Researcher: The target is a DUF1795 domain-containing protein: MVFEKSWGLFIRIRTNLSLLSAFMAAICVSFPAYGMEDQVTGLKIDLSSDFIVKPDSTKSPTYDVLFGIDPASGQPPHVGTSKYLCGVTFRAAPQNAGFTQDQINEMIRGEEWNLQARKTLSANLTLETANAFHIDGINGVEFTGIPKVGPDHENVRLMMSMLETPKGRTTVVCTATKASFDGVMPMFHTIRDGVSPPR

The starting minibinder has 84 residues: MKLATILYYLAFGEKNIQVSIEFIDENKMKIVVKEVFFALDEDGKLKKMVRYEYYDATYDEEKGELNSDLLKSEEYDSDDDDDD

Modelled complex:
């Protein structure tokens, strides 16, 4: 079993006694829950204790950071060989640094961006819906579909929500069975809406 | 098994990324990552680009980690050939 403090925060404070005194009093009485944040990229997941958020150090060329997310209740169960109910990834995108967030928000609502996204996703998914959403100044697009490959793929539905910022791309992917998908979408939206992309 | 796990993790990837894997042996592979992205040209207009990244990768079974090294990166204007 991996010890959960893979992202443990080591605090060594250079002295400012007045700030230290106030801060120490709060810390000593309660140990505040530190939001699940990747310290290198700034990707942050802020969800209630109804969910378990785990940093995952499995490396891949397709992302820089991965968080796995499961409901604390254990329901719904994982689908196929998935390690988590949902995954949240971030990948730095140097090309995005040339845009402001307003320009990115306009681009992600534009026809060319959405046609390309559909073209790329359709290689591996039979797409069913695409819906706009918005989180705290960042426009996103949510796709749903059925994977074309993988174990038992015909019985799997995916929600894939995408957000872009000047720092890069953040993606939320959740899986369920076809039978349960519509019923669990509110939970998937709760997870999606708890994501704070690097800005 | 291991291959299926890797492919399943790639399904968590970015919307504009396609991944090709060629296994050299059980735990060694060559990976090509194709990304279609948008950038601004000199006039501030959107230009569609494609990037290919070439990796050598080794799966470390003991740690459950994929260790990859970027060997080469190429960028092209994807509007040149009207390719899919």

Where do they meet?

Modeller: All structures and binding outcomes here come from computation, not measurement. The binder's first helix and following loop meet target loops around T58 and S82 and a sheet bearing R91, M162 and R169. Its second and third strands reach target helices carrying Q95, M107, W113 and Q116.

Researcher: Each step changes the current lead, initially the starting design. First is Y9H, in the binder's first helix, where tyrosine rests against target T58. Should it bind worse?

Modeller: No, predicted binding is about the same, so Y9 stays. Histidine only grazes target S60 and T62, while binder K15 gains a backbone hydrogen bond to target T120, perhaps offsetting the lost packing.

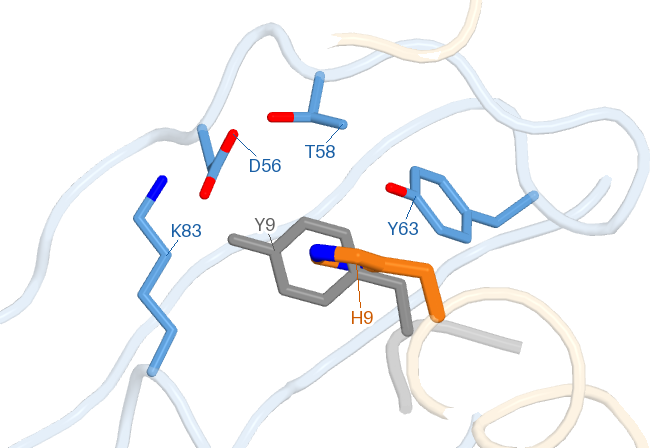
Y9H near target D56, T58, Y63 and K83, with the old side chain gray, the new one orange and target residues blue. These views use one predicted model apiece and draw its polar contacts as dashes; the text follows the consensus of the predictions, so the two can differ.

Researcher: Binder I31, in the second strand, has no consistent target contact. Is I31L an upgrade or a downgrade?

Modeller: Neither; it is a predicted sideways move, and I31 stays. Leucine reaches target P61, but this exchange of similar hydrophobic side chains apparently adds little.

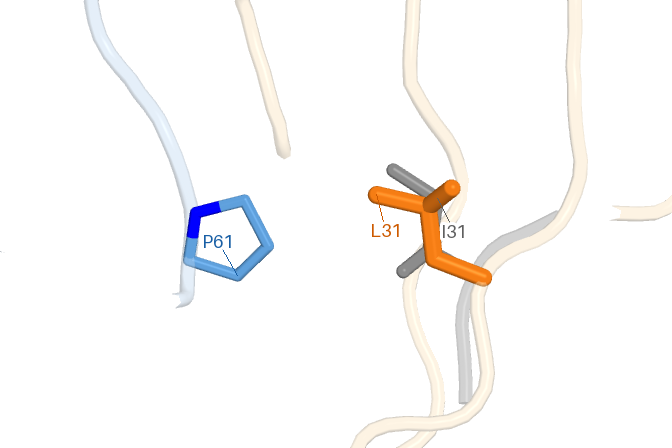
I31L beside target P61.

Researcher: On that strand, E35 forms a salt bridge with target R169 and a hydrogen bond with Q95. Could E35K cost some grip?

Modeller: Yes, the predicted grip loosens greatly, and the variant has no reliable placement. Lysine probably turns attraction to the arginine into repulsion.

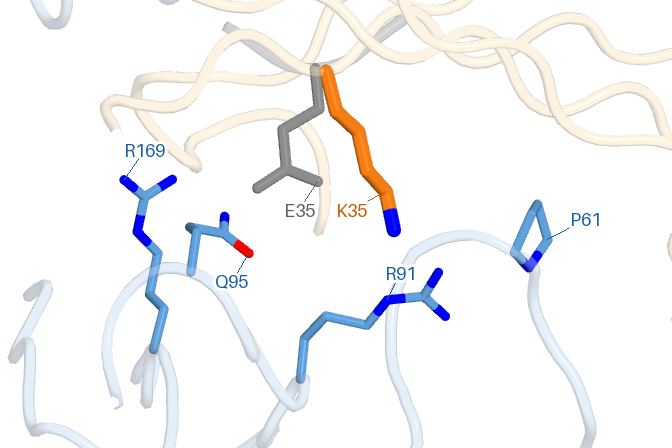
E35K with target R91, Q95 and R169.

Researcher: In the binder's third strand, L46 lies against target F99 and M107, while K48 brushes E112 and Q116. Verdict on L46V with K48D?

Modeller: Detrimental in the prediction, with the binding position uncertain. Valine may fall short of the hydrophobic patch, or aspartate may repel target E112; the pair leaves these possibilities unresolved.

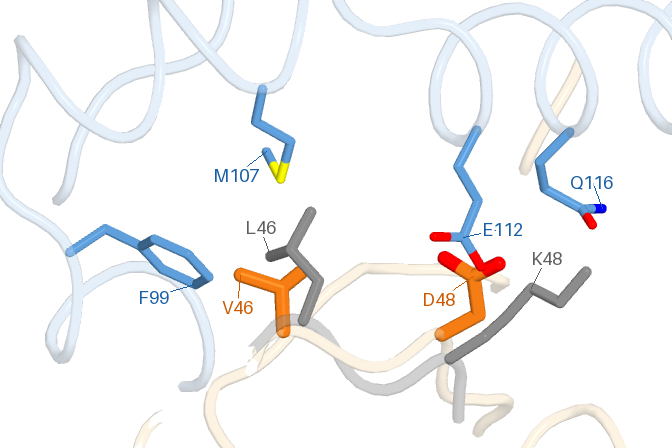
L46V and K48D overlaid on the earlier pose, near target F99, M107, E112 and Q116.

Researcher: Further along, binder R51 hydrogen-bonds to target Q95, and E53 pairs with target R91. Should R51L with E53K bind worse than the current lead?

Modeller: Yes, it is expected to, and no dependable arrangement emerges. Leucine's side chain cannot hydrogen-bond, and lysine would face a like charge. Either could be responsible.

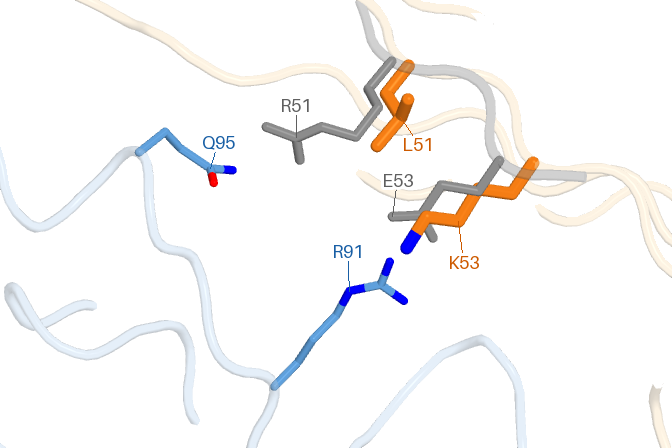
R51L and E53K with target R91 and Q95.

Researcher: Binder loop residue F12 contacts target G87 and V173, and strand residue F38 nestles among M107, E112, W113 and Q116. Is F12H with F38K an upgrade or a downgrade?

Modeller: A large predicted downgrade, with no trustworthy placement. Both replacements bring polar groups to largely hydrophobic surfaces, a plausible cause, though their shares are unknown.

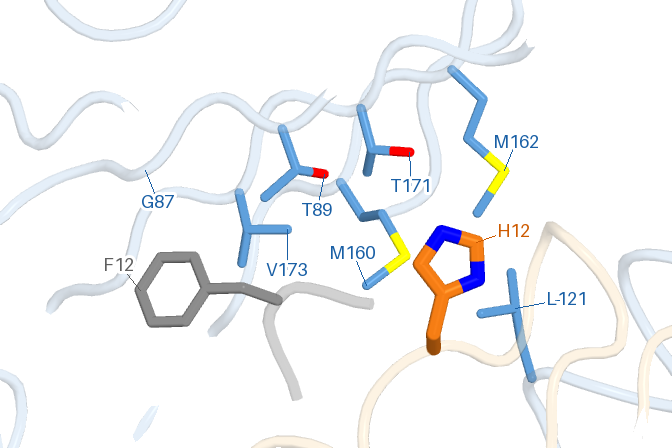
F12H overlaid on the earlier pose, near target G87, T89, M160 and V173.

Researcher: Could L46Y, replacing the leucine against target F99 and M107, cost some grip?

Modeller: Yes, the modelled grip loosens and the pose becomes uncertain. Tyrosine may be too bulky. Together with the valine variant, this suggests that leucine's particular size and shape suit the patch.

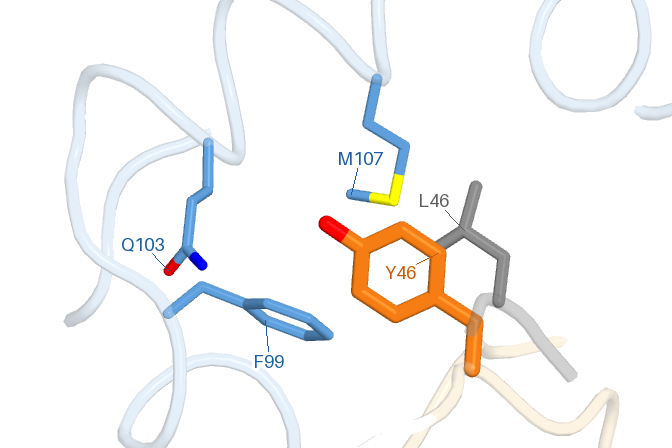
L46Y with target F99, Q103 and M107.

Researcher: Binder E35 holds target R169 and Q95, while E65, in the fourth strand, just skims target S57. Verdict on E35W with E65Y?

Modeller: Strongly detrimental, as computed, and the binder cannot be placed with confidence. Losing the acid at 35 is the likelier cause given E35K, but E65Y may contribute.

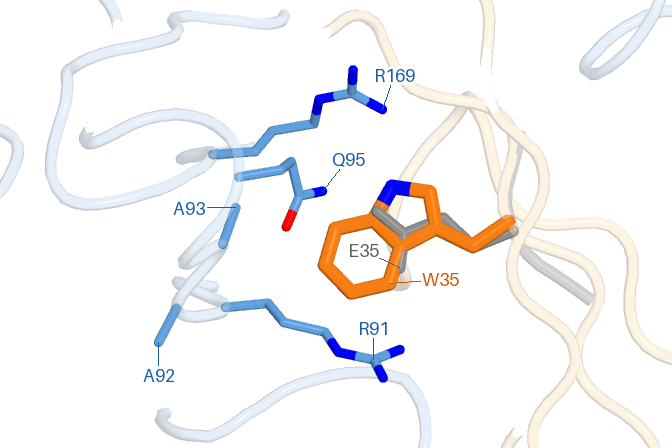
E35W with target R91, Q95 and R169.

Researcher: In the binder's loop, E14 lies against target R91 and R169. Should E14A bind worse?

Modeller: No, it is predicted to bind far better and becomes the current lead. Alanine only lightly touches target R169 and T171. The pose shifts, giving binder Y8 packing and a backbone-directed hydrogen bond with target K83, and binder Y9 a hydrogen bond to D56. Glutamate showed no salt bridge despite the nearby arginines, so removing its bulk may let the helix settle better.

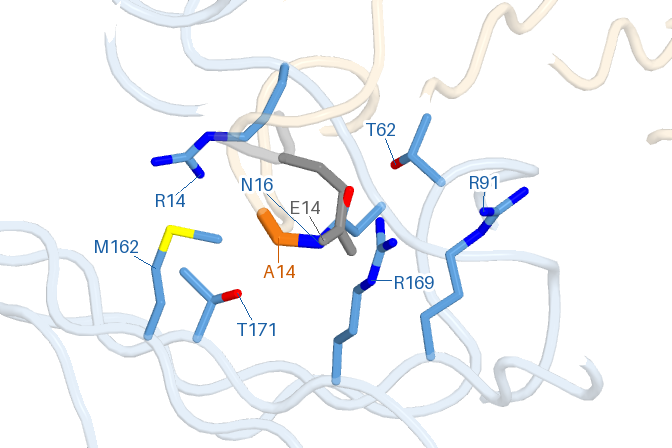
E14A with target T62, R91, R169 and T171.

Researcher: Binder helix residue L10 sits against target P61, and its backbone hydrogen-bonds to T62. Is L10Y an upgrade or a downgrade?

Modeller: A predicted downgrade. Tyrosine meets target Y63 instead, and the binder shifts. Binder F12 gains target L125 and M160, but binder Y8 loses contacts with S82 and K83. The larger ring probably displaces the helix.

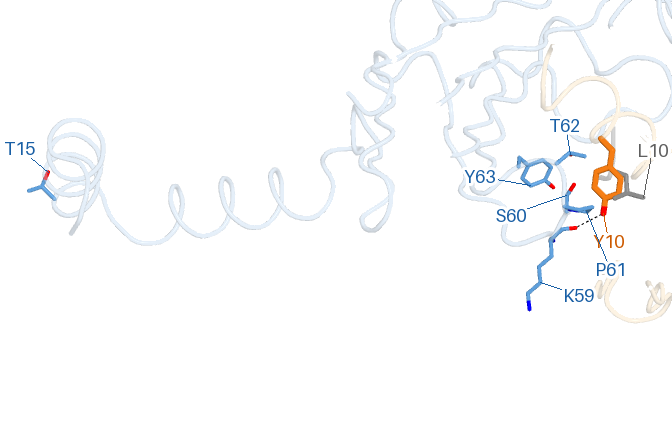
L10Y with target P61, T62 and Y63.

Researcher: The binder's L66, in its fourth strand, makes only glancing contact with target T58 through P61. Could L66K cost some grip?

Modeller: Yes, the predicted grip loosens sharply. Lysine still skims target K59 through P61, but the pose moves: binder Y9 loses target D56, and Y8 stops packing against K83. A charge here may disturb the binder's own packing.

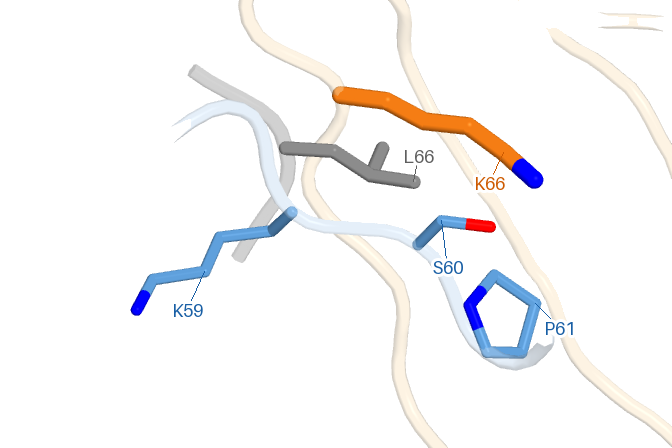
L66K beside target K59, S60 and P61.

Researcher: Verdict on L66H, replacing that same leucine at the edge of the target loop?

Modeller: Strongly detrimental in the model. Histidine grazes target T58 and K59, and in the shifted pose binder Y8 loses contacts with S82 and K83. Such faint direct contacts explain neither result at 66; leucine may support the helix in a way polar replacements cannot.

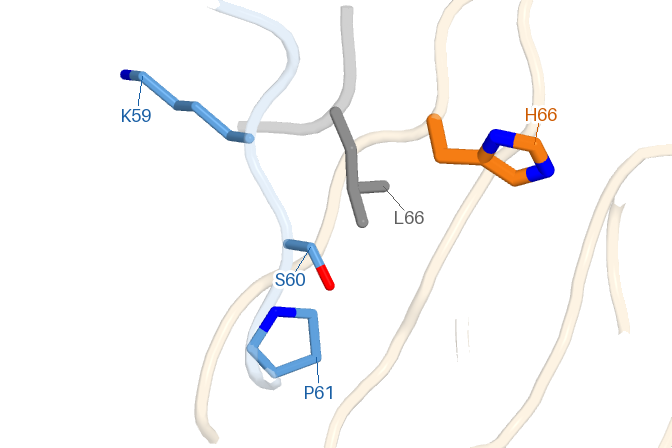
L66H beside target K59, S60 and P61.

Researcher: In the current lead, E35 bridges to both target R91 and R169 and hydrogen-bonds to Q95. Binder S68, in the fourth strand, brushes P61. Should E35V with S68A bind worse?

Modeller: Yes, far worse by prediction, with no reliable pose. Valine can make none of glutamate's side-chain bonds, which probably matters most, although S68A is not tested alone.

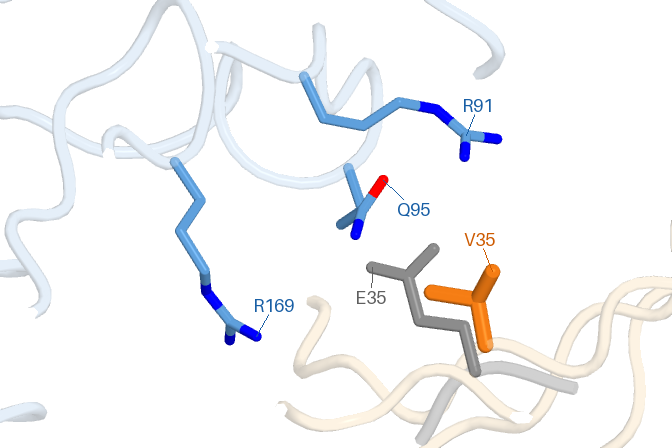
E35V with target R91, Q95 and R169.

Researcher: Binder E35 and R51 both hydrogen-bond to target Q95, with E35 also holding the two arginines. Is E35D with R51H an upgrade or a downgrade?

Modeller: A predicted downgrade. Aspartate keeps both salt bridges, but neither new residue bonds to Q95, and histidine has no lasting target contact. As the pose shifts, binder F12 gains target V173 and Y9 stops packing against D56. Keeping the charge may preserve docking, while the shorter side chains probably lack the reach for Q95.

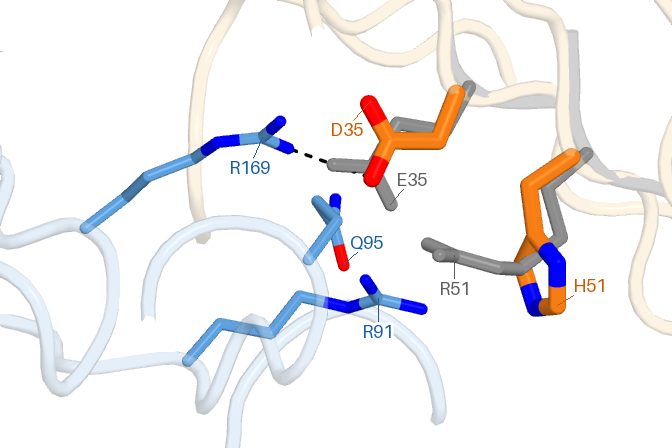
E35D and R51H with target R91, Q95 and R169.

Researcher: Binder F12 now contacts target Y63, L66, G87 and T89, with a backbone hydrogen bond to T62. L40, in the second strand, touches target F99. Could F12M with L40K cost some grip?

Modeller: No, the predicted grip tightens, and this becomes the current lead. Methionine lies against target Y63 and G87, its backbone bonding to T89. Lysine keeps F99, adds G98, and hydrogen-bonds to Q103 and the G98 backbone. The pose shifts, costing binder Y8 its hydrogen bond to K83. Methionine's flexibility may help, as may lysine's combination of a greasy stem and polar tip, but neither earns the credit alone.

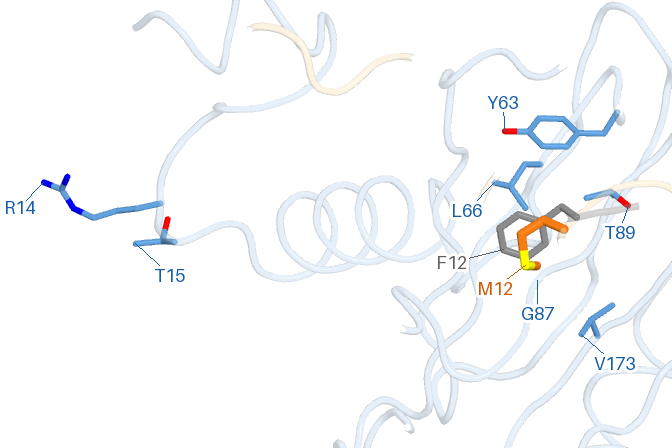
F12M with target Y63, L66, G87, T89 and V173.

Researcher: Binder F37, in the second strand, leans on target Q95. Verdict on F37H?

Modeller: Strongly detrimental in the prediction, leaving the placement uncertain. The one contact hardly explains so large a loss. The bigger, nonpolar ring may shield the bonds around Q95 or steady the binder's strand.

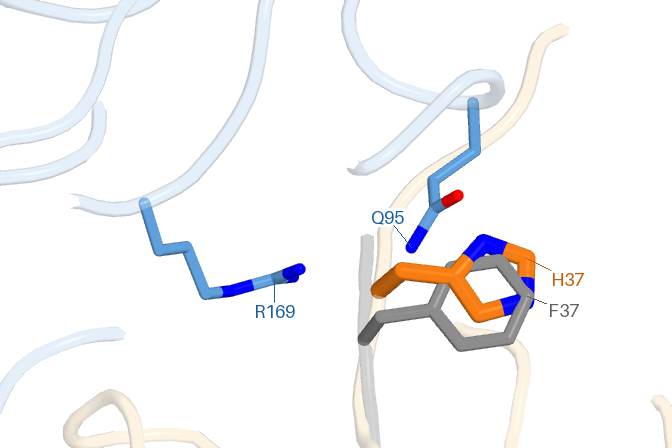
F37H with target Q95 and R169.

Researcher: Binder loop residue K15 runs along target L121 and M162. Should K15R bind worse?

Modeller: No, it should bind about the same, so the current lead stands. Arginine contacts target W113, M162 and R169, forms a salt bridge with E164, and bonds to R169 through its backbone. However, its charge sits near R169, and binder R51 approaches target R91, so repulsion may cancel the gains.

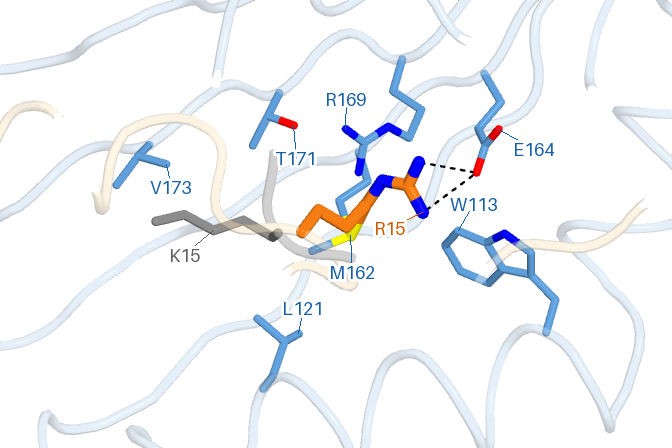
K15R with target W113, M162, E164 and R169.

Researcher: Is K15V, replacing that lysine against target L121 and M162, an upgrade or a downgrade?

Modeller: A predicted upgrade, and it becomes the current lead. Valine fits against target M162 and T171. Binder Y8 gains target Y84, and binder M12 forms a backbone hydrogen bond with T62. A compact hydrophobic side chain probably suits this surface by packing without bringing a positive charge near R169.

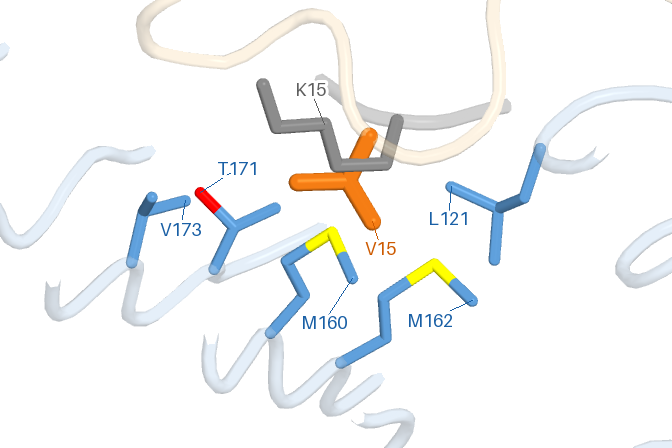
K15V with target L121, M162, T171 and V173.

Researcher: Which design comes out best overall?

Modeller: The one carrying F12M, E14A, K15V and L40K. It has a confidently modelled interface and is predicted to bind far better than the start.

Its sequence is: MKLATILYYLAMGAVNIQVSIEFIDENKMKIVVKEVFFAKDEDGKLKKMVRYEYYDATYDEEKGELNSDLLKSEEYDSDDDDDD

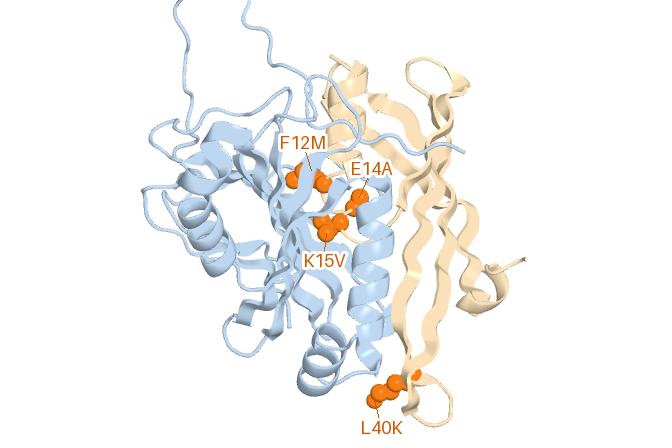
The whole final complex, with the target pale blue, the binder pale orange and side chains that differ from the start as orange spheres.

Researcher: What does this target want from a binder?

Modeller: The predictions favor glutamate at binder position 35, reaching target R91, R169 and Q95, accompanied by R51 and E53. They favor hydrophobic cover for the target's helices, with leucine at 46 and phenylalanines at 37 and 38, though 38, 51 and 53 are changed only in pairs.

In the binder's loop, they favor small, uncharged residues: alanine at 14 and valine at 15. Methionine at 12 and lysine at 40 are favored as a pair. Binder Y8, Y9 and L10 hold the target's loops, apparently with support from binder L66.

They argue against removing or reversing the charge at 35, giving up the hydrogen bonds to target Q95, placing tyrosine at 10 or 46, and putting polar residues at 37 or 66, even where the original side chain has little contact with the target.